# Paired edits to an 82-residue minibinder against an SRPBCC family protein from Actinomycetes

The target is an SRPBCC family protein from Actinomycetes, and the sequence shown may be a single domain of it.

Target sequence: MRRVEDIHSRRFASNPAAVGGQLETLSQPDDDFWVTDLVPPMVLDNGLQPGSVGGHGAVRYSVIEHEPGRSVVFRFDQRTGLRGTHRFVIEQDGDDIIVRHELEAELSGAMRLLWKPLVLPIHSGVIEDIFDHLERSAGHEPNRQHPTRAPMRWIARRMAALETRG

Starting binder, the first working design: DFYWFRRRFGRNMSDAERKRLYRAAIDELLDLVVRRNEDDDDDDAELLAALENSDFRDEVRYKMSQFLQMFFPDYDFSVAFR

In silico complex, binder last:
Amino acid sequence: MRRVEDIHSRRFASNPAAVGGQLETLSQPDDDFWVTDLVPPMVLDNGLQPGSVGGHGAVRYSVIEHEPGRSVVFRFDQRTGLRGTHRFVIEQDGDDIIVRHELEAELSGAMRLLWKPLVLPIHSGVIEDIFDHLERSAGHEPNRQHPTRAPMRWIARRMAALETRG
Amino acid sequence: DFYWFRRRFGRNMSDAERKRLYRAAIDELLDLVVRRNEDDDDDDAELLAALENSDFRDEVRYKMSQFLQMFFPDYDFSVAFR
């Protein structure tokens, strides 16, 4: 059984109440936190209350802890191939906020093979998209290059090439 | 770019053409996954050898189809397995 971690953070000047308010919209129809076009939106059956169940697309999990405006912790449904947790955390450091996403899990079944070449790059892209949105909401323009969406672009090019061959 | 592809992919394709495409996509993703694991300095040789087992190979293909389904929600990738 293989254990993995993936940790993302972003630091920018902001009001913690504003970013915390964005966190509280997660999974709602007006979700202003999970802003990305790489994967489906997060859907949960009871909002951010502990015990709420859902996920995004094929990735399933439930809420196990929620500190309003500050953090939410999810436990993966191990049928996803992940046994562990992921969380969003908002911290204040002076005039700056630090948003973090931490994934910590043991891989099982097919996920042991798929994680590094496929799932991890997609996951990283999603988190960086979310953090880009939060930074823009605070009035900043993210100005660093983010990890390539190479797996997604490769898939798109191959599907297009296969279609034209037919 | 990726969003555009998702919205336009498969327009005006028959079910037979879609099945062929889905099988090809799954096979190409499997090839990519194998190549990326072979290049990894992690010790995954045991996992790559496990792909010789047809049950594990089918599990991998099925899980890949679930991820493809996320990107192409209008398609039924389970057709590739029938």

Structures and outcomes alike are computed: each effect comes from how a structure prediction model scores the interface, and no experiment has confirmed any of them.

## W4->R and L32->Y

Binder residue W4, in helix 1, has no lasting contact with the target. L32, in helix 2, packs against the target's W154. After W4->R and L32->Y, the binder is predicted to hold on to the target more tightly than the working design does, so both edits are carried forward. R4 still touches nothing steadily, while Y32 keeps W154 and adds the target's P117. Elsewhere, the binder's F2 gains A156. The likely reason is that tyrosine's larger aromatic ring covers more of this nonpolar spot, although the paired edits are not separated.

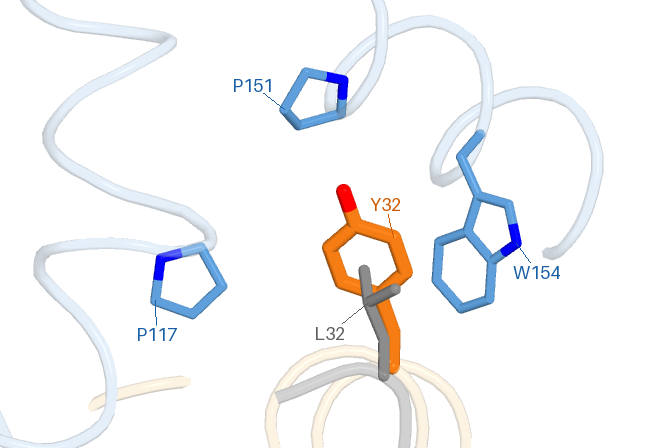
Close-up of L32->Y, with the old side chain in gray, the new one in orange and target residues P117, P151 and W154 in blue. The close-ups each come from a single predicted structure, whose polar contacts are dashed; a bond that most other predictions lack is treated as absent in the text.

## F9->R and A25->L

F9, in a binder loop, packs against the target's M159 and E163. A25, in helix 2, reaches only M159. The entry for F9->R with A25->L lists its predicted effect on binding as favorable, and the pair joins the working design. R9 now forms a salt bridge with E163, and L25 packs against R158, M159 and L162. Both changes suit their surroundings: a positive charge meets a negative one, and a larger nonpolar side chain covers more of the target's last helix. Which matters more cannot be told.

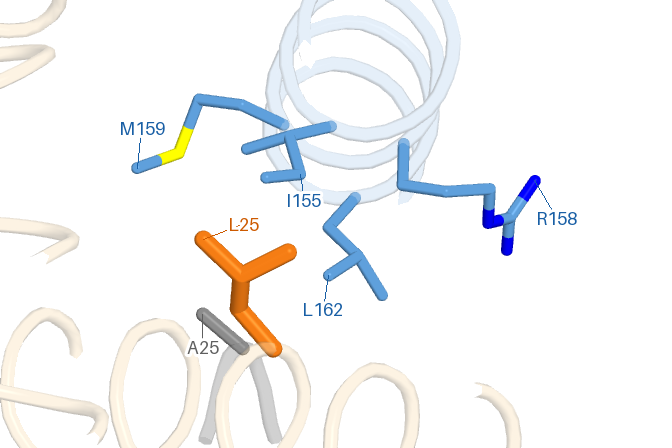
Close-up of A25->L, with target residues I155, R158, M159 and L162 drawn.

## L47->F and E59->Q

L47, in helix 3, packs against the target's R112 and L113. E59, in helix 4, packs on A110 and its side chain hydrogen-bonds to that residue's backbone. Variant L47->F with E59->Q behaves, in the prediction, as a binder equivalent to the working design, which stays unchanged. F47 keeps both contacts and adds G109, whereas Q59 is left with only a marginal touch on A110. The broader ring may offset what is lost at position 59, but the pair does not show this directly.

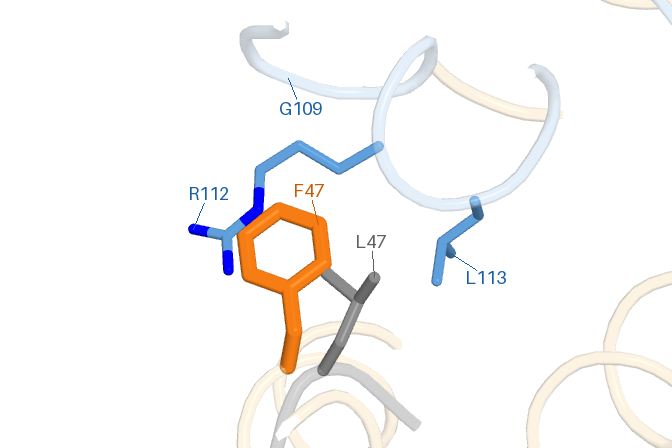
Close-up of L47->F, with target residues G109, R112 and L113 drawn.

## E28->L and Q66->I

E28, in helix 2, forms a salt bridge with the target's R158. Q66, in helix 4, packs against A58. One would expect the E28->L and Q66->I variant to bind the target more weakly than the working design, so neither edit is kept. L28 gives up the salt bridge and packs on W154, while I66 stays on A58. Away from the edits, K63 loses its hydrogen bond to the backbone of T80 and its packing on L114. Those losses may contribute, but the share of each edit is unresolved.

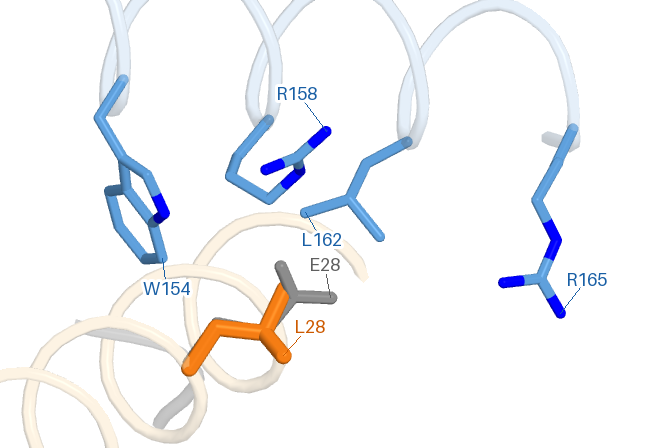
Close-up of E28->L, with target residues W154, R158, L162 and R165 drawn.

## F2->A and L25->H

F2, in helix 1, packs against the target's M152, R153 and A156. L25 packs against R158, M159 and L162. The pair F2->A and L25->H is likely, relative to the working design, detrimental to binding in the prediction, and it is dropped. A2 makes no lasting contact. H25 hydrogen-bonds to R158 and still packs on R158 and L162, but leaves M159. The binder also shifts on the target. Losing a large aromatic side chain and placing a polar one among nonpolar neighbors is a plausible cause, though the two effects are entangled.

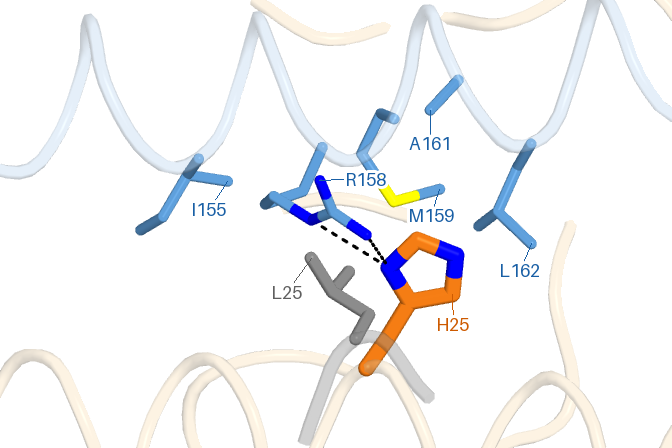
Close-up of L25->H, with target residues I155, R158, M159, A161 and L162 drawn.

## L21->V and F71->L

L21, in helix 2, packs against the target's M159, L162 and E163. F71, in helix 4, packs against I122, M152 and I155. After L21->V and F71->L, the binder is predicted to hold on to the target more tightly than the working design does, and both edits are carried forward. V21 keeps L162 and E163, and L71 keeps only I122. Elsewhere, F2 gains L38, D44 gains a salt bridge with R112, and F67 gains I122. The edited positions themselves lose contacts, so their own packing does not explain the gain.

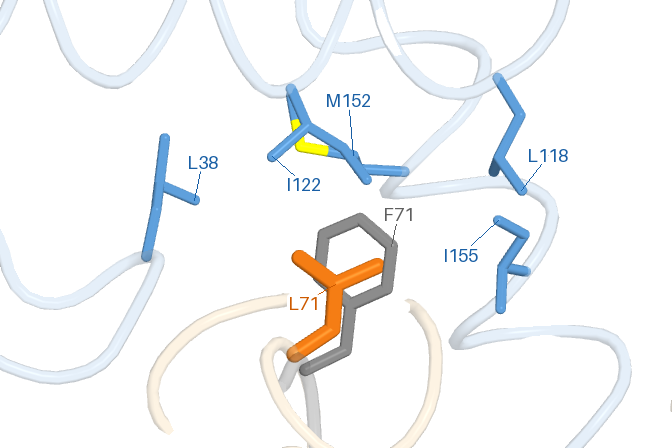
Close-up of F71->L, with target residues L38, L118, I122, M152 and I155 drawn.

## R6->Q and D43->E

R6, in helix 1, hydrogen-bonds through its side chain to the backbone of the target's D37 and packs on L38. D43, in a loop, touches nothing steadily. The entry for R6->Q with D43->E lists its predicted effect on binding as null, and the working design stands. Q6 hydrogen-bonds to the backbone of both D37 and L38, and E43 remains without a contact. Glutamine is also polar, which probably lets it stand in for arginine here.

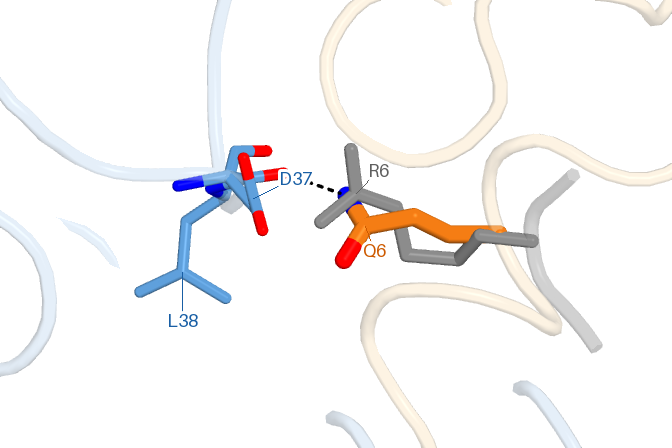
Close-up of R6->Q, with target residues D37 and L38 drawn.

## E28->A and A50->Q

E28 again starts from its salt bridge with the target's R158, and A50, in helix 3, has no steady contact. Variant E28->A with A50->Q behaves as a predicted equivalent of the working design, which is retained. A28 packs on W154 and R158, and Q50 only grazes R112. The salt bridge therefore seems to add little in the model, which also makes its loss a poor explanation for the outcome of E28->L with Q66->I.

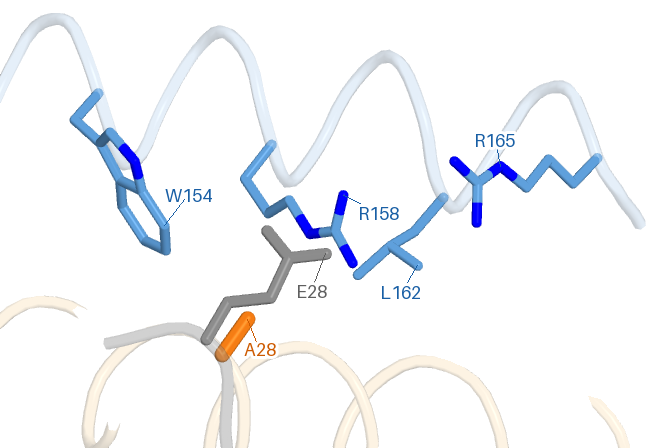
Close-up of E28->A, with target residues W154, R158, L162 and R165 drawn.

## D43->E and F67->V

D43 has no steady contact. F67, in helix 4, packs against the target's V59, M111, V119 and I122. One would expect the D43->E and F67->V variant to bind the target just as tightly as the working design, which does not change. E43 stays free, while V67 swaps all four contacts for L118, and M70 loses V39 and A58. The contacts do not explain why so much lost packing carries no predicted cost.

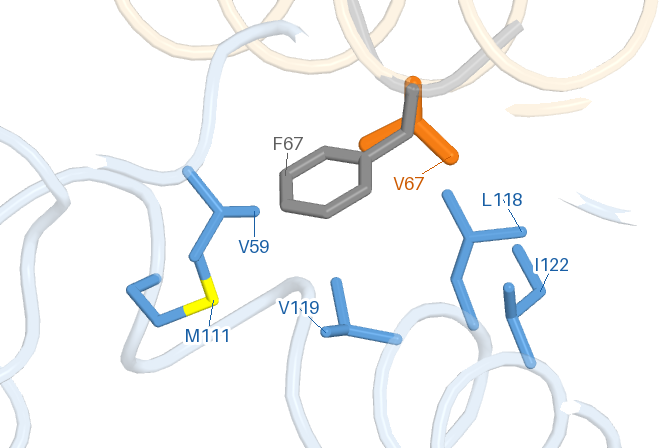
Close-up of F67->V, with target residues V59, M111, L118, V119 and I122 drawn.

## R6->Q and E17->R

R6 starts from its hydrogen bond to the backbone of D37 and its packing on L38. E17, in helix 2, has no steady contact. The pair R6->Q and E17->R is likely, relative to the working design, neutral for binding in the prediction, and the working design is kept. This time Q6 touches nothing steadily, while the side chain of R17 hydrogen-bonds to the backbone of the target's E163. That new bond may compensate for the one lost.

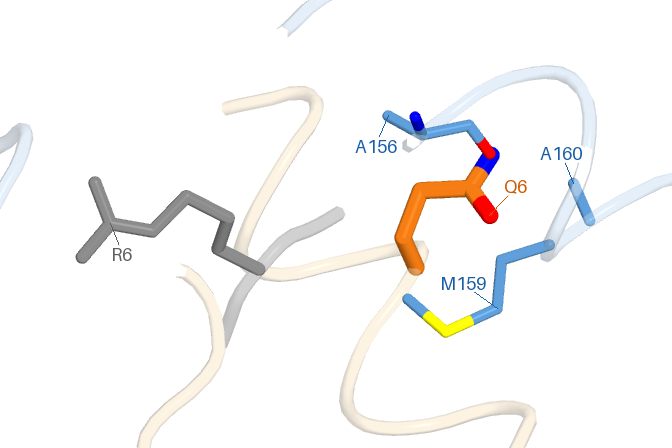
Close-up of R6->Q, with the old binder laid onto the new pose and target residues A156, M159 and A160 drawn.

## Y3->K and Y22->F

Y3, in helix 1, packs on the target's D37 and hydrogen-bonds to R149. Y22, in helix 2, packs on M159. After Y3->K and Y22->F, the binder is predicted to hold on about as tightly as the working design does, and the edits are not adopted. K3 keeps D37 but loses the bond to R149, and F22 keeps M159. Phenylalanine retains the aromatic ring, which fits the unchanged packing at position 22.

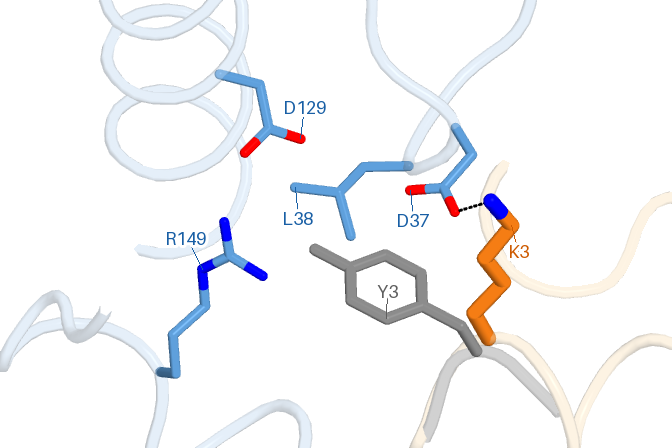
Close-up of Y3->K, with target residues D37, L38, D129 and R149 drawn.

## R6->Q and R11->N

R6 again contacts D37 and L38, and the side chain of R11, in a loop, hydrogen-bonds to the backbone of the target's E163. The entry for R6->Q with R11->N lists its predicted effect on binding as null, and the working design remains. Neither Q6 nor N11 makes a steady contact. Both hydrogen bonds probably contribute little in the model.

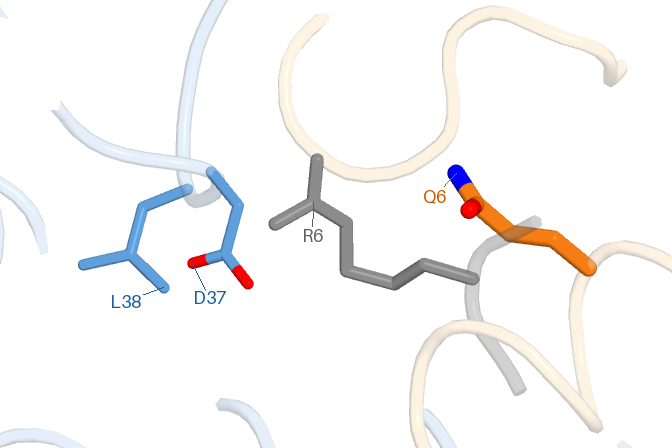
Close-up of R6->Q, with target residues D37 and L38 drawn.

## V21->I and D44->Y

V21 packs on the target's L162 and E163, and D44, in a loop, forms a salt bridge with R112. Variant V21->I with D44->Y behaves as a predicted equivalent of the working design, which is unchanged. I21 keeps both contacts, and Y44 has none. The binder's E46 takes up a salt bridge with R112, which may make up for the lost charge pair.

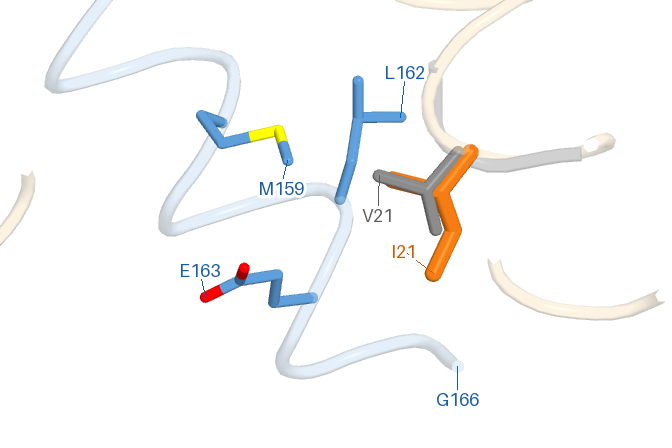
Close-up of V21->I, with target residues M159, L162, E163 and G166 drawn.

## F2->W and M70->R

F2 packs on the target's L38, M152 and A156. M70, in helix 4, packs on V39, P40, G57, A58 and V59. One would expect the F2->W and M70->R variant to bind the target far more weakly than the working design, and both edits are discarded. W2 keeps its contacts and adds D37. R70 hydrogen-bonds to the backbone of G57 but loses V39, P40 and V59, and sits near the like-charged R60. A charged side chain on a largely nonpolar patch is the likelier culprit, though no variant isolates it.

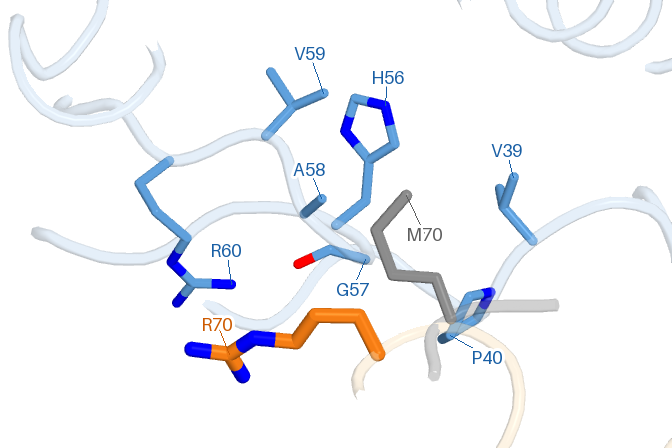
Close-up of M70->R, with target residues V39, P40, H56, G57, A58, V59 and R60 drawn.

## R8->N and Q66->N

R8, in a loop, forms a salt bridge with the target's E163, and Q66 packs on A58. The pair R8->N and Q66->N is likely, relative to the working design, neutral for binding in the prediction, so nothing is carried forward. N8 has no steady contact, and N66 only skims A58. Both original contacts appear dispensable in the model.

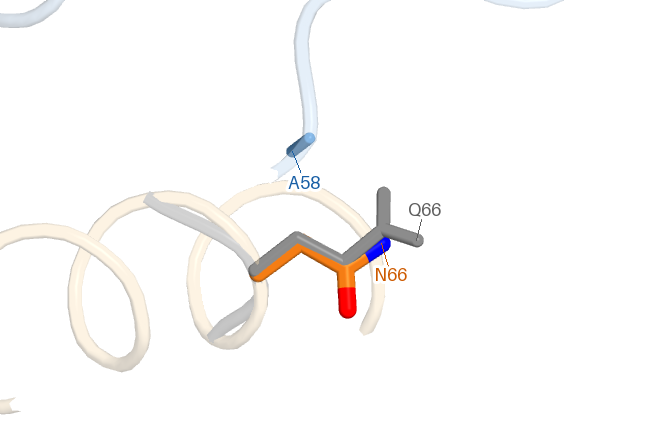
Close-up of Q66->N, with target residue A58 drawn.

## F5->Y and Q66->N

F5, in helix 1, packs on the target's A156, M159 and A160, and Q66 packs on A58. After F5->Y and Q66->N, the binder is predicted to hold on about as tightly as the working design does, which stays in place. Y5 keeps A156 and A160 but leaves M159, and N66 keeps A58. Tyrosine preserves the aromatic ring, a plausible reason for the small effect.

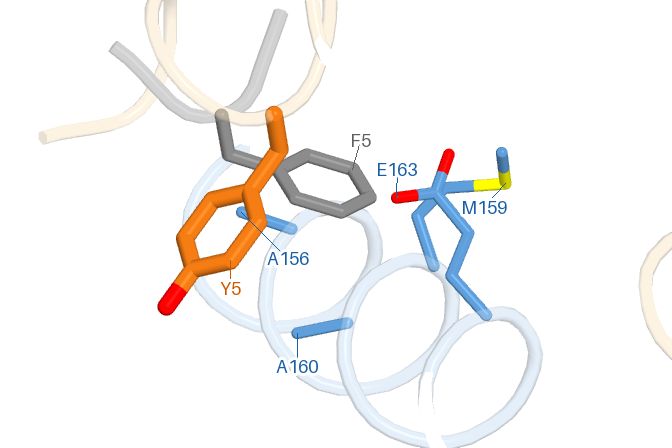
Close-up of F5->Y, with target residues A156, M159, A160 and E163 drawn.

## E28->K and F77->L

E28 forms its salt bridge with the target's R158, and F77, in helix 5, packs on M159. The entry for E28->K with F77->L lists its predicted effect on binding as null, and the working design is kept. K28 packs on W154 despite lying close to the like-charged R158, and L77 has no steady contact. The contacts do not explain why this costs nothing.

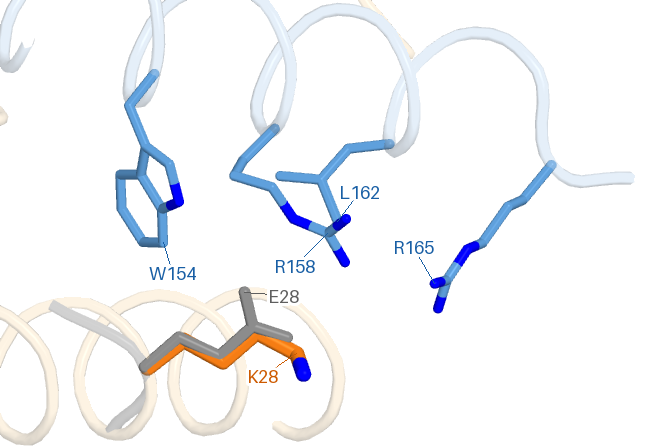
Close-up of E28->K, with target residues W154, R158, L162 and R165 drawn.

## The final design

The best design combines W4->R, F9->R, L21->V, A25->L, L32->Y and F71->L. It is predicted to bind far better than the starting binder.

Final sequence: DFYRFRRRRGRNMSDAERKRVYRALIDELLDYVVRRNEDDDDDDAELLAALENSDFRDEVRYKMSQFLQMLFPDYDFSVAFR

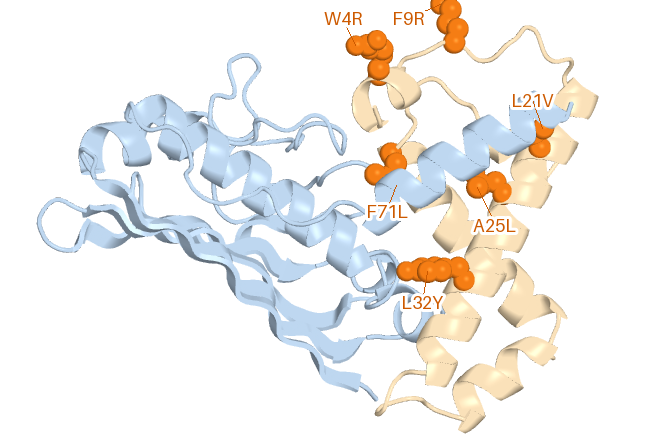
The whole final complex, with the target in pale blue, the binder in pale orange and the side chains that differ from the start as orange spheres.

## What this target wants from a binder

The predictions favor nonpolar side chains facing the target's last helix and the loops beside it. At position 25, leucine appears in a gain and its replacement by histidine in a loss, both times with a partner edit. At position 2, phenylalanine outlasts both alanine and tryptophan, again in pairs. Tyrosine at 32 suits W154 and P117. Position 70 favors methionine against V39, P40 and the G57 to V59 stretch, and a charge there is best avoided. Position 21 accepts valine or isoleucine.

Charge seems useful mainly at the edge, as with R9 beside E163, but single polar contacts look replaceable: changes at positions 6, 8, 11 and 44 are all predicted neutral. Position 28 tolerates alanine or lysine, while leucine there appears only in a weaker pair. Position 67 tolerates valine, so a lost contact is not always a predicted loss. V33, N37 and K63 also touch the target in the final model, but no edit tests them.